# Antibody Fv variants against a DUF2188 family protein

The target was a DUF2188 family protein from a Chitinophaga species.

Target sequence: MPWYNGDYPPSYKNKPVKVRNKAVEIANALLAEGMPEGVAIATGLKRARETFSNKNANKSRKKPLSTKRSRAKSDDEDSHV

Starting Fv, with VH and VL each numbered sequentially: VH: QVQLVQSGAEVKKPGSSVKVSCKASGGTLGINVNSWVRQAPGQGLEWMGWIIFEYGDTNYAQKFQGRVIITADESSNTAYMELNSLKSEDTAVYYCAKLVPLPDKGGRETYSLPLAIWGQGTMVTVSS VL: DIVLTQTPLSLPVSLGDQASISCRSSQSLVDSNGNTELHWYLQKPGQSPKLLIYKVSNRFSGVPDRFSGSGSGTDFTLKISRVEAEDLGVYFCSQTDEYLRITFGAGTKLELK

Modelled complex:
């Protein structure tokens, strides 16, 4: 189920707040595209960690972690529904 | 419509490796989850693993853990399955297939995740 | 691991017969949201498998209405109301878990008597 208002999956409990918040964002986007909860949680955390741990390199030059739009989320070219 | 076209048949010796390609053509579907399934002659279907194209994440069936490597190349819309340390028991047709999220009849907030699109299959024969 | 047991393994029929194929799971396939990812595939001779029924009872696009799926929990059935020649082949049930791992039944070969 999606997580809102600072909520998160139990497996994110001990993660830094910035990583946890990004992981929730990605996990919710994956749920909106029809992915099951287990995949959404695992992929969300992996991708969020990559955003914040990429060897102190310029992480903003990588493809944004939230670029995968849900078909149900929003209906423009960047957030289609 | 989306089509999956696989590389051609291969004959391999025991102990070697094979890498089968699976190219998508005819457009894209939402999230690209590519799954690999094999079928030994006269036998049933056996799931090997999947990859999520956009994220590179994989999951492998326990039986193949340590021997299978699934990769994807977004620029060419191609997934690859490599199976190492081949044995005669690995003789099979290898299929790629895509999981396509389909809305169920009763709920738009939920999706069904069947293997809706299949490649033509690649025969891999492992013999001395 | 979830095991799917199909019966019968071979189902001889005459054209026009009703056919019924069973798929039984070693554990409930109902997930925490009440969804059941139980699917059916048909593999015709010399062809790749094709999706037939998804999520227990939903016919995939282009599948004739003589095909129907039913069941819940651990017991599932595929029925063909009147078998046609193009329906011959091997039918597989499958389940998909919350990590997108897939298990298949052993298959049921629908063949002419």

All structures and binding effects were predicted by computation, and none was measured experimentally.

## VH D57N and VH L113D

The first candidate combined D57N in CDR-H2 with L113D in CDR-H3, and it ranked lower than the starting design. It removed a negative charge from one loop and put one in place of a hydrophobic side chain in another. Neither design could be placed reliably on the target, so no contact explained the result. The starting design remained the current lead.

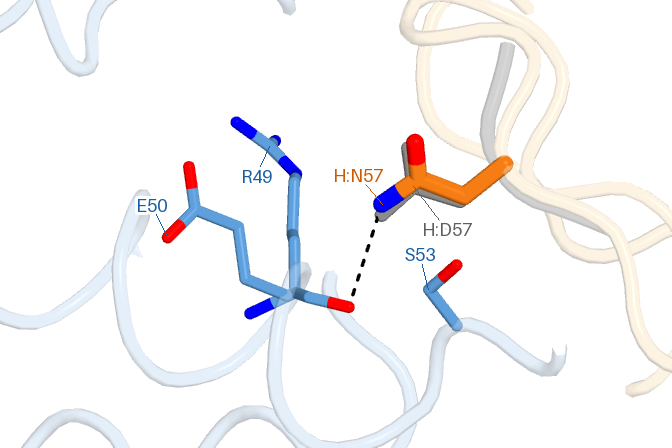
VH D57N near target R49, E50 and S53, with the old side chain in gray superimposed on the new pose, the new side chain in orange and target residues in blue. Each close-up shows one of several predicted models, with close polar atoms joined by dashes; the description keeps to bonds found in a majority of the models.

## VL E98Y

E98Y in CDR-L3 was predicted to be harmless but brought no gain. The binding arrangement was uncertain with either the acidic side chain or the aromatic ring, and the change was not kept.

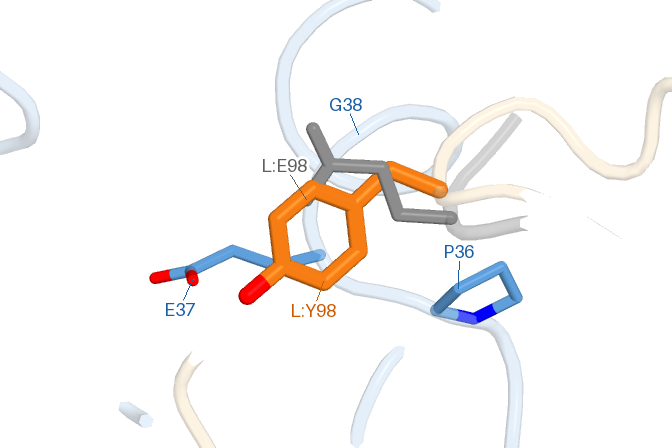
VL E98Y with target P36, E37 and G38.

## VH G30R, VH Y55E and VL N33S

With G30R in CDR-H1, Y55E in CDR-H2 and N33S in CDR-L1, computed binding went down. Charged residues replaced a flexible glycine and an aromatic ring, but there was no dependable model of the complex to show which change mattered. All three were discarded.

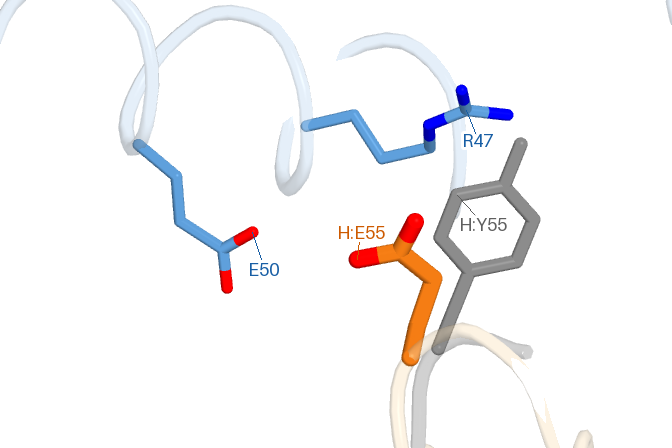
Overlay of VH Y55E beside target R47 and E50.

## VH Y55F and VH D57S

The CDR-H2 changes Y55F and D57S left the ranking about level. VH position 55 kept its ring without the hydroxyl, while VH position 57 became small and neutral. Removing the negative charge in this way did not settle the Fv on the target, and the starting design was retained.

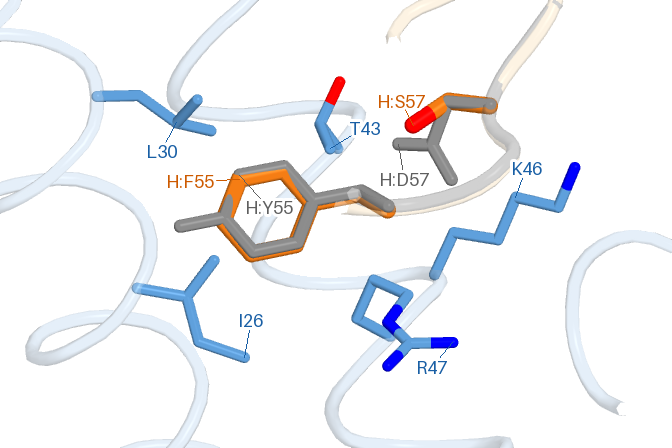
Overlay of VH Y55F and D57S with target I26, L30, T43, K46 and R47.

## VH I31P, VH V33S and VL Y99H

Combining I31P and V33S in CDR-H1 with Y99H in CDR-L3 produced a predicted loss. Proline restricts the backbone and serine offers less nonpolar surface than valine, so CDR-H1 may have become less suited to packing. The modelled complexes were too uncertain to confirm this, and the candidate was dropped.

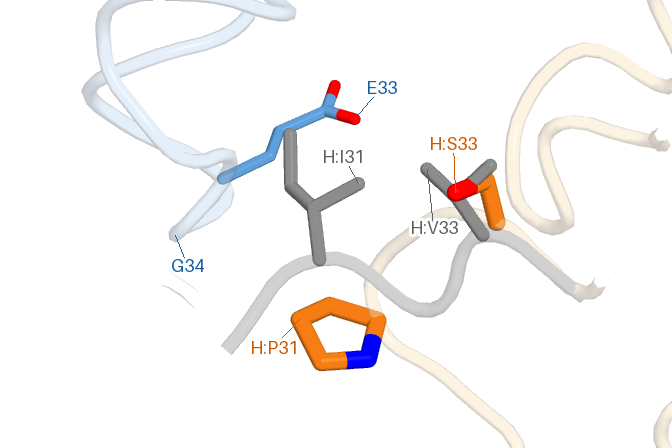
Overlay of VH I31P and V33S near target E33 and G34.

## VH V33Y and VH Y55D

The candidate carrying V33Y in CDR-H1 and Y55D in CDR-H2 ranked lower and was set aside. Both acidic replacements of VH Y55 had now accompanied a loss, whereas phenylalanine had not. This suggested that an acid was a poor substitute for the ring, although each candidate held other changes and none gave trustworthy contacts.

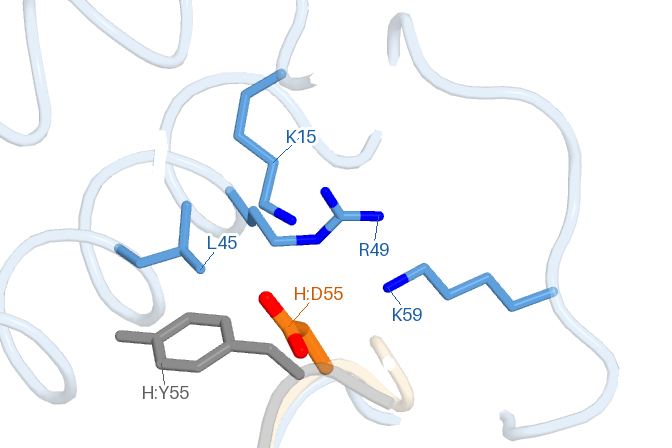
Overlay of VH Y55D with target K15, L45, R49 and K59.

## VH Y111F and VL L100R

Together, Y111F in CDR-H3 and L100R in CDR-L3 were expected to reduce affinity. The first removed a hydroxyl, and the second exchanged a hydrophobic side chain for a long, positively charged one. The position of the Fv remained unresolved, leaving the loss unexplained, and neither change was adopted.

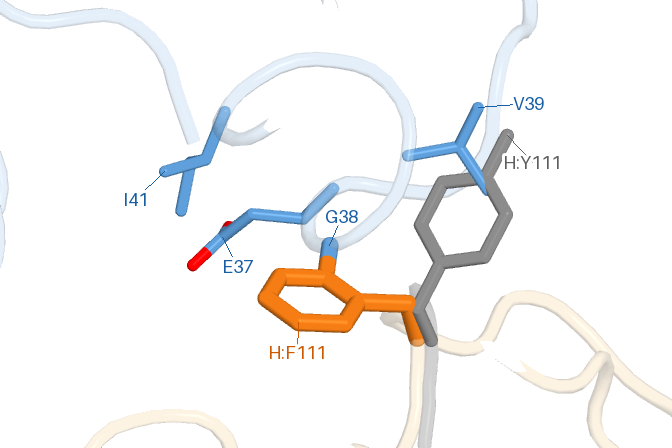
Overlay of VH Y111F near target E37, G38, V39 and I41.

## VH D57M and VH Y111H

D57M in CDR-H2 and Y111H in CDR-H3 gave a predicted gain, and this candidate became the current lead. For the first time, the Fv took up a well-defined position. VH M57 lay against A42, T43 and K46 on a target helix, and VH H111 rested on G34 in the preceding target loop.

Methionine is flexible and nonpolar, which suits the methyl groups of alanine and threonine and the hydrocarbon stem of lysine. The shorter, polar aspartate, asparagine and serine would probably cover that surface less well. The contributions of the two changes could not be separated, however.

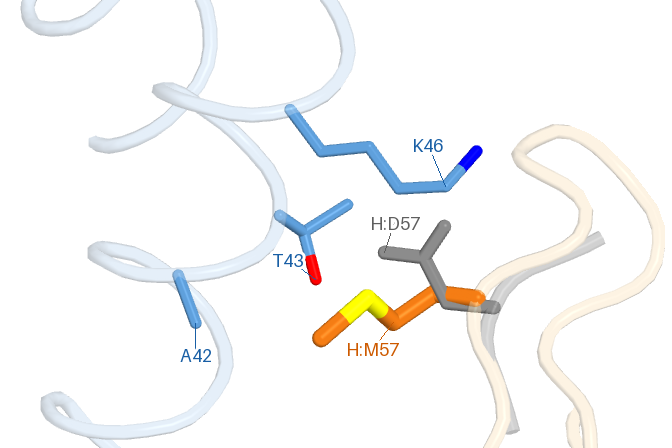
VH D57M with target A42, T43 and K46.

## VH I31L

With I31L in CDR-H1, computed binding was essentially unchanged. The isoleucine had contacted target L30, E33 and M35, where a helix runs into the loop, while leucine reached only E33 and M35. The two equally sized hydrophobic side chains appeared interchangeable here, and the current lead kept isoleucine.

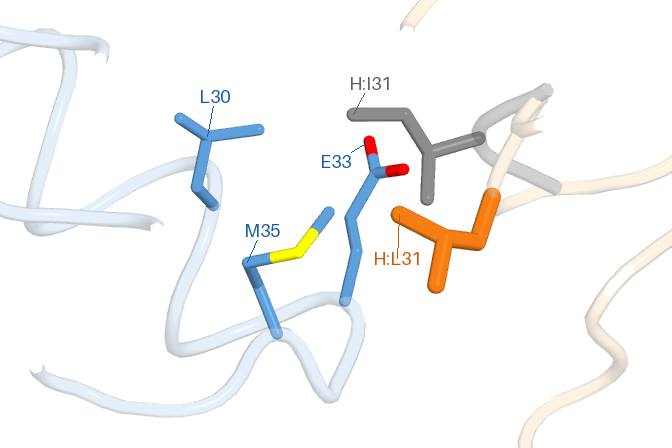
VH I31L with target L30, E33 and M35.

## VH G107N

The single change G107N in CDR-H3 was predicted to be helpful and was carried forward. Neither residue made a persistent contact with the target, so the interface did not account for the gain. Replacing glycine may have limited the flexibility of the loop.

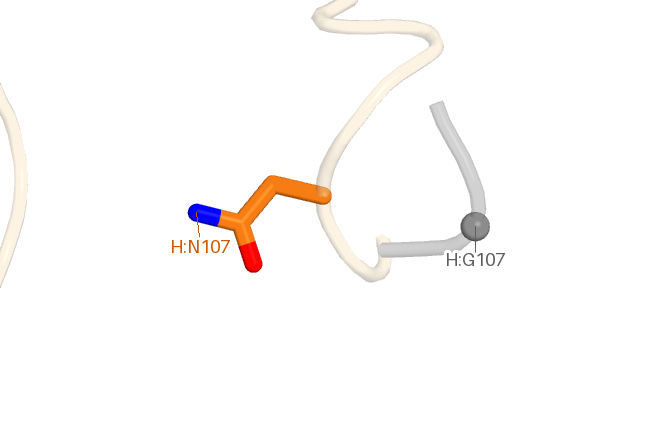
Overlay of VH G107N, with no target residue close enough to be drawn.

## VH Y55W and VL E98I

Y55W in CDR-H2, paired with E98I in CDR-L3, caused a large predicted loss. In the current lead, VH Y55 bridged two target helices, touching I26 and L30 on one and T43 and R47 on the other, while its backbone formed a hydrogen bond to target K46. VL E98 only grazed target P36 and V39.

The candidate no longer had a reliable placement and was rejected. The bulkier tryptophan may not have fitted a space that suited a single ring, although an effect of VL E98I could not be excluded.

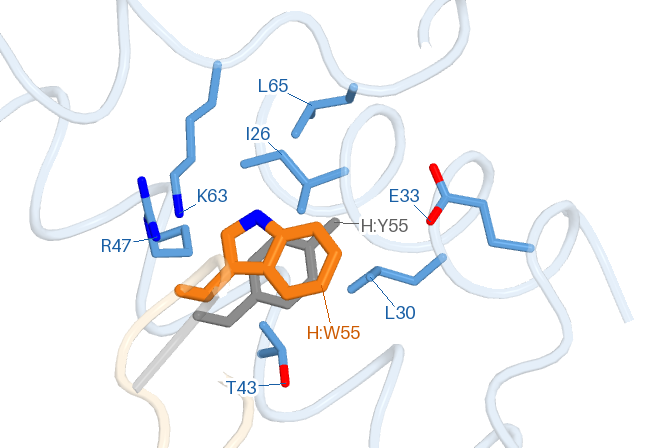
VH Y55W with target residues including I26, L30, T43 and R47.

## VH N32S and VL Y99S

With N32S in CDR-H1 and Y99S in CDR-L3, the candidate ranked higher and became the current lead. VH position 32 had no lasting target contact before or after. VL Y99 had brushed target G38 and V39, and the serine kept only a marginal contact with V39.

The Fv also shifted on the target. VH I31 gained target A29 and VH I52 gained target L30, while both lost target M35, and the backbone of VH E54 lost its hydrogen bond to target R47. The smaller side chains may have let the Fv settle toward the target's I26–E33 helix, but neither change was tested alone.

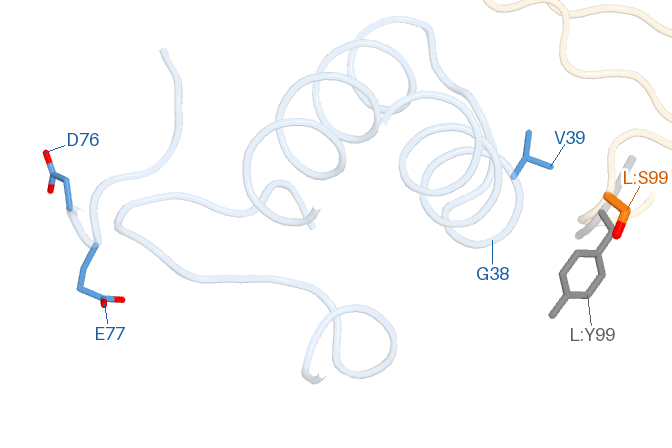
VL Y99S with target G38, V39, D76 and E77.

## VH I31L, VH P101K and VH R108P

The combination of I31L in CDR-H1 with P101K and R108P in CDR-H3 was expected to enhance affinity, and all three entered the current lead. VH P101 had scarcely reached target E33, whereas lysine formed a hydrogen bond to the backbone of target A32 and lay against G34. The Fv moved again, and VH H111 regained packing on target G34, which had lapsed, and formed a hydrogen bond to its backbone.

Carbonyl groups at the end of a helix often lack partners within it, so hydrogen-bond donors plausibly suited this spot. VH L31 kept target A29 and E33 but lost L30, and VH position 108 stayed without a stable contact. Because I31L alone had been neutral earlier, the CDR-H3 changes were the likelier source of the gain, through the new bonds, a reshaped loop or both.

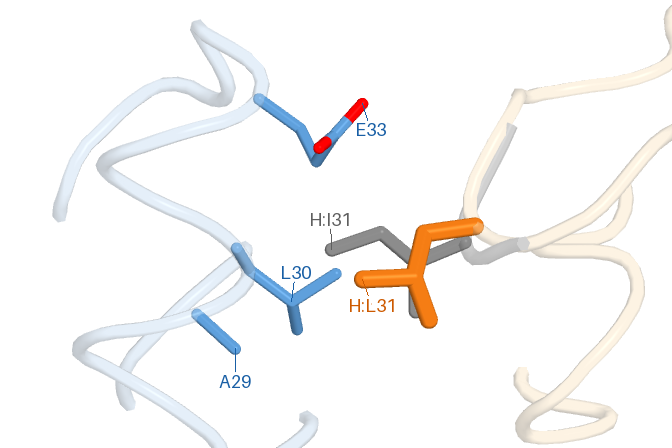
VH I31L with target A29, L30 and E33.

## VH K101H and VL L100Y

With K101H in CDR-H3 and L100Y in CDR-L3, computed binding went down sharply. In the current lead, VH K101 engaged the target's A32 backbone and G34, and VL L100 covered target P36 and V39. The candidate had no well-defined binding arrangement and was discarded.

Histidine may have lacked the reach of lysine, and tyrosine may have been too large for the small nonpolar patch. The earlier loss involving VL L100R was also consistent with a preference for leucine, but none of these changes was isolated.

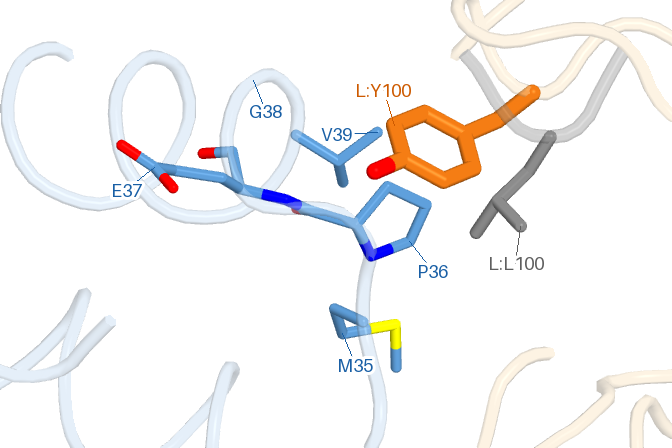
Overlay of VL L100Y with target M35, P36, E37, G38 and V39.

## VL N33K and VL R101I

N33K in CDR-L1 and R101I in CDR-L3 were predicted to be harmless, with no clear benefit. One added a positive charge and the other removed one, but neither position engaged the target consistently in either design, which probably explained the level result. The changes were not retained.

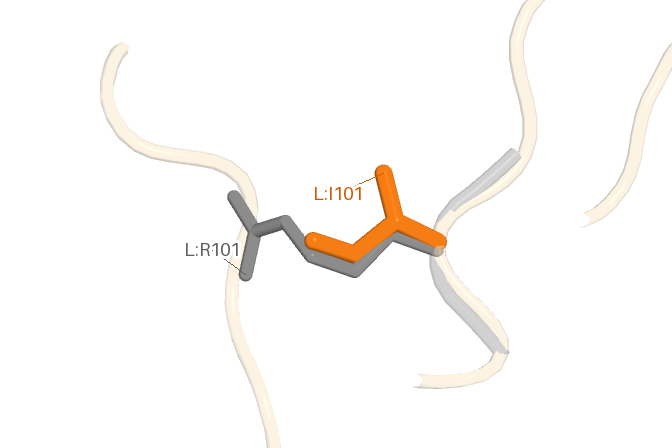
VL R101I, with no target residue close enough to be drawn.

## The final design

The best design carried VH I31L, N32S, D57M, P101K, G107N, R108P and Y111H, together with VL Y99S. It ranked far higher than the starting design, and its interface was predicted with confidence.

Final sequence: VH: QVQLVQSGAEVKKPGSSVKVSCKASGGTLGLSVNSWVRQAPGQGLEWMGWIIFEYGMTNYAQKFQGRVIITADESSNTAYMELNSLKSEDTAVYYCAKLVKLPDKGNPETHSLPLAIWGQGTMVTVSS VL: DIVLTQTPLSLPVSLGDQASISCRSSQSLVDSNGNTELHWYLQKPGQSPKLLIYKVSNRFSGVPDRFSGSGSGTDFTLKISRVEAEDLGVYFCSQTDESLRITFGAGTKLELK

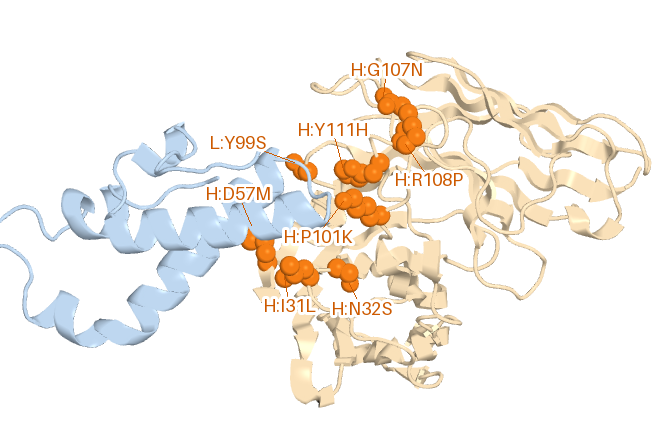
The whole final complex, with the target in pale blue, the Fv in pale orange and side chains that differ from the start as orange spheres.

## What the predictions favored

The predictions favored mostly nonpolar packing across two target helices, with hydrogen bonds to the backbone at the turn between them. CDR-H2 covered the helices. VH Y55 placed a single aromatic ring among target I26, L30, T43 and R47, with its backbone now bonded to R47, and VH M57 laid a long nonpolar side chain along target A42, T43 and K46. VH W50 met target V39, and VH I52 met target L30 and T43, although neither was varied.

Around the turn, aliphatic side chains were favored: leucine or isoleucine at VH position 31 against target A29 and E33, VH V33 against target M35, and VL L100 against target P36 and V39. The polar side chains of VH K101 and H111 bonded to the backbone of target A32 and G34, respectively. Asparagine at VH position 107 and the paired serines at VH position 32 and VL position 99 improved computed binding with little or no direct contact.

The predictions argued against acids or tryptophan at VH position 55, arginine or tyrosine at VL position 100, and histidine in place of VH K101. Proline at VH position 31, serine or tyrosine at VH position 33 and aspartate at VH position 113 also appeared in lower-ranked candidates. Each was tested alongside other changes, so these cautions remained inferences.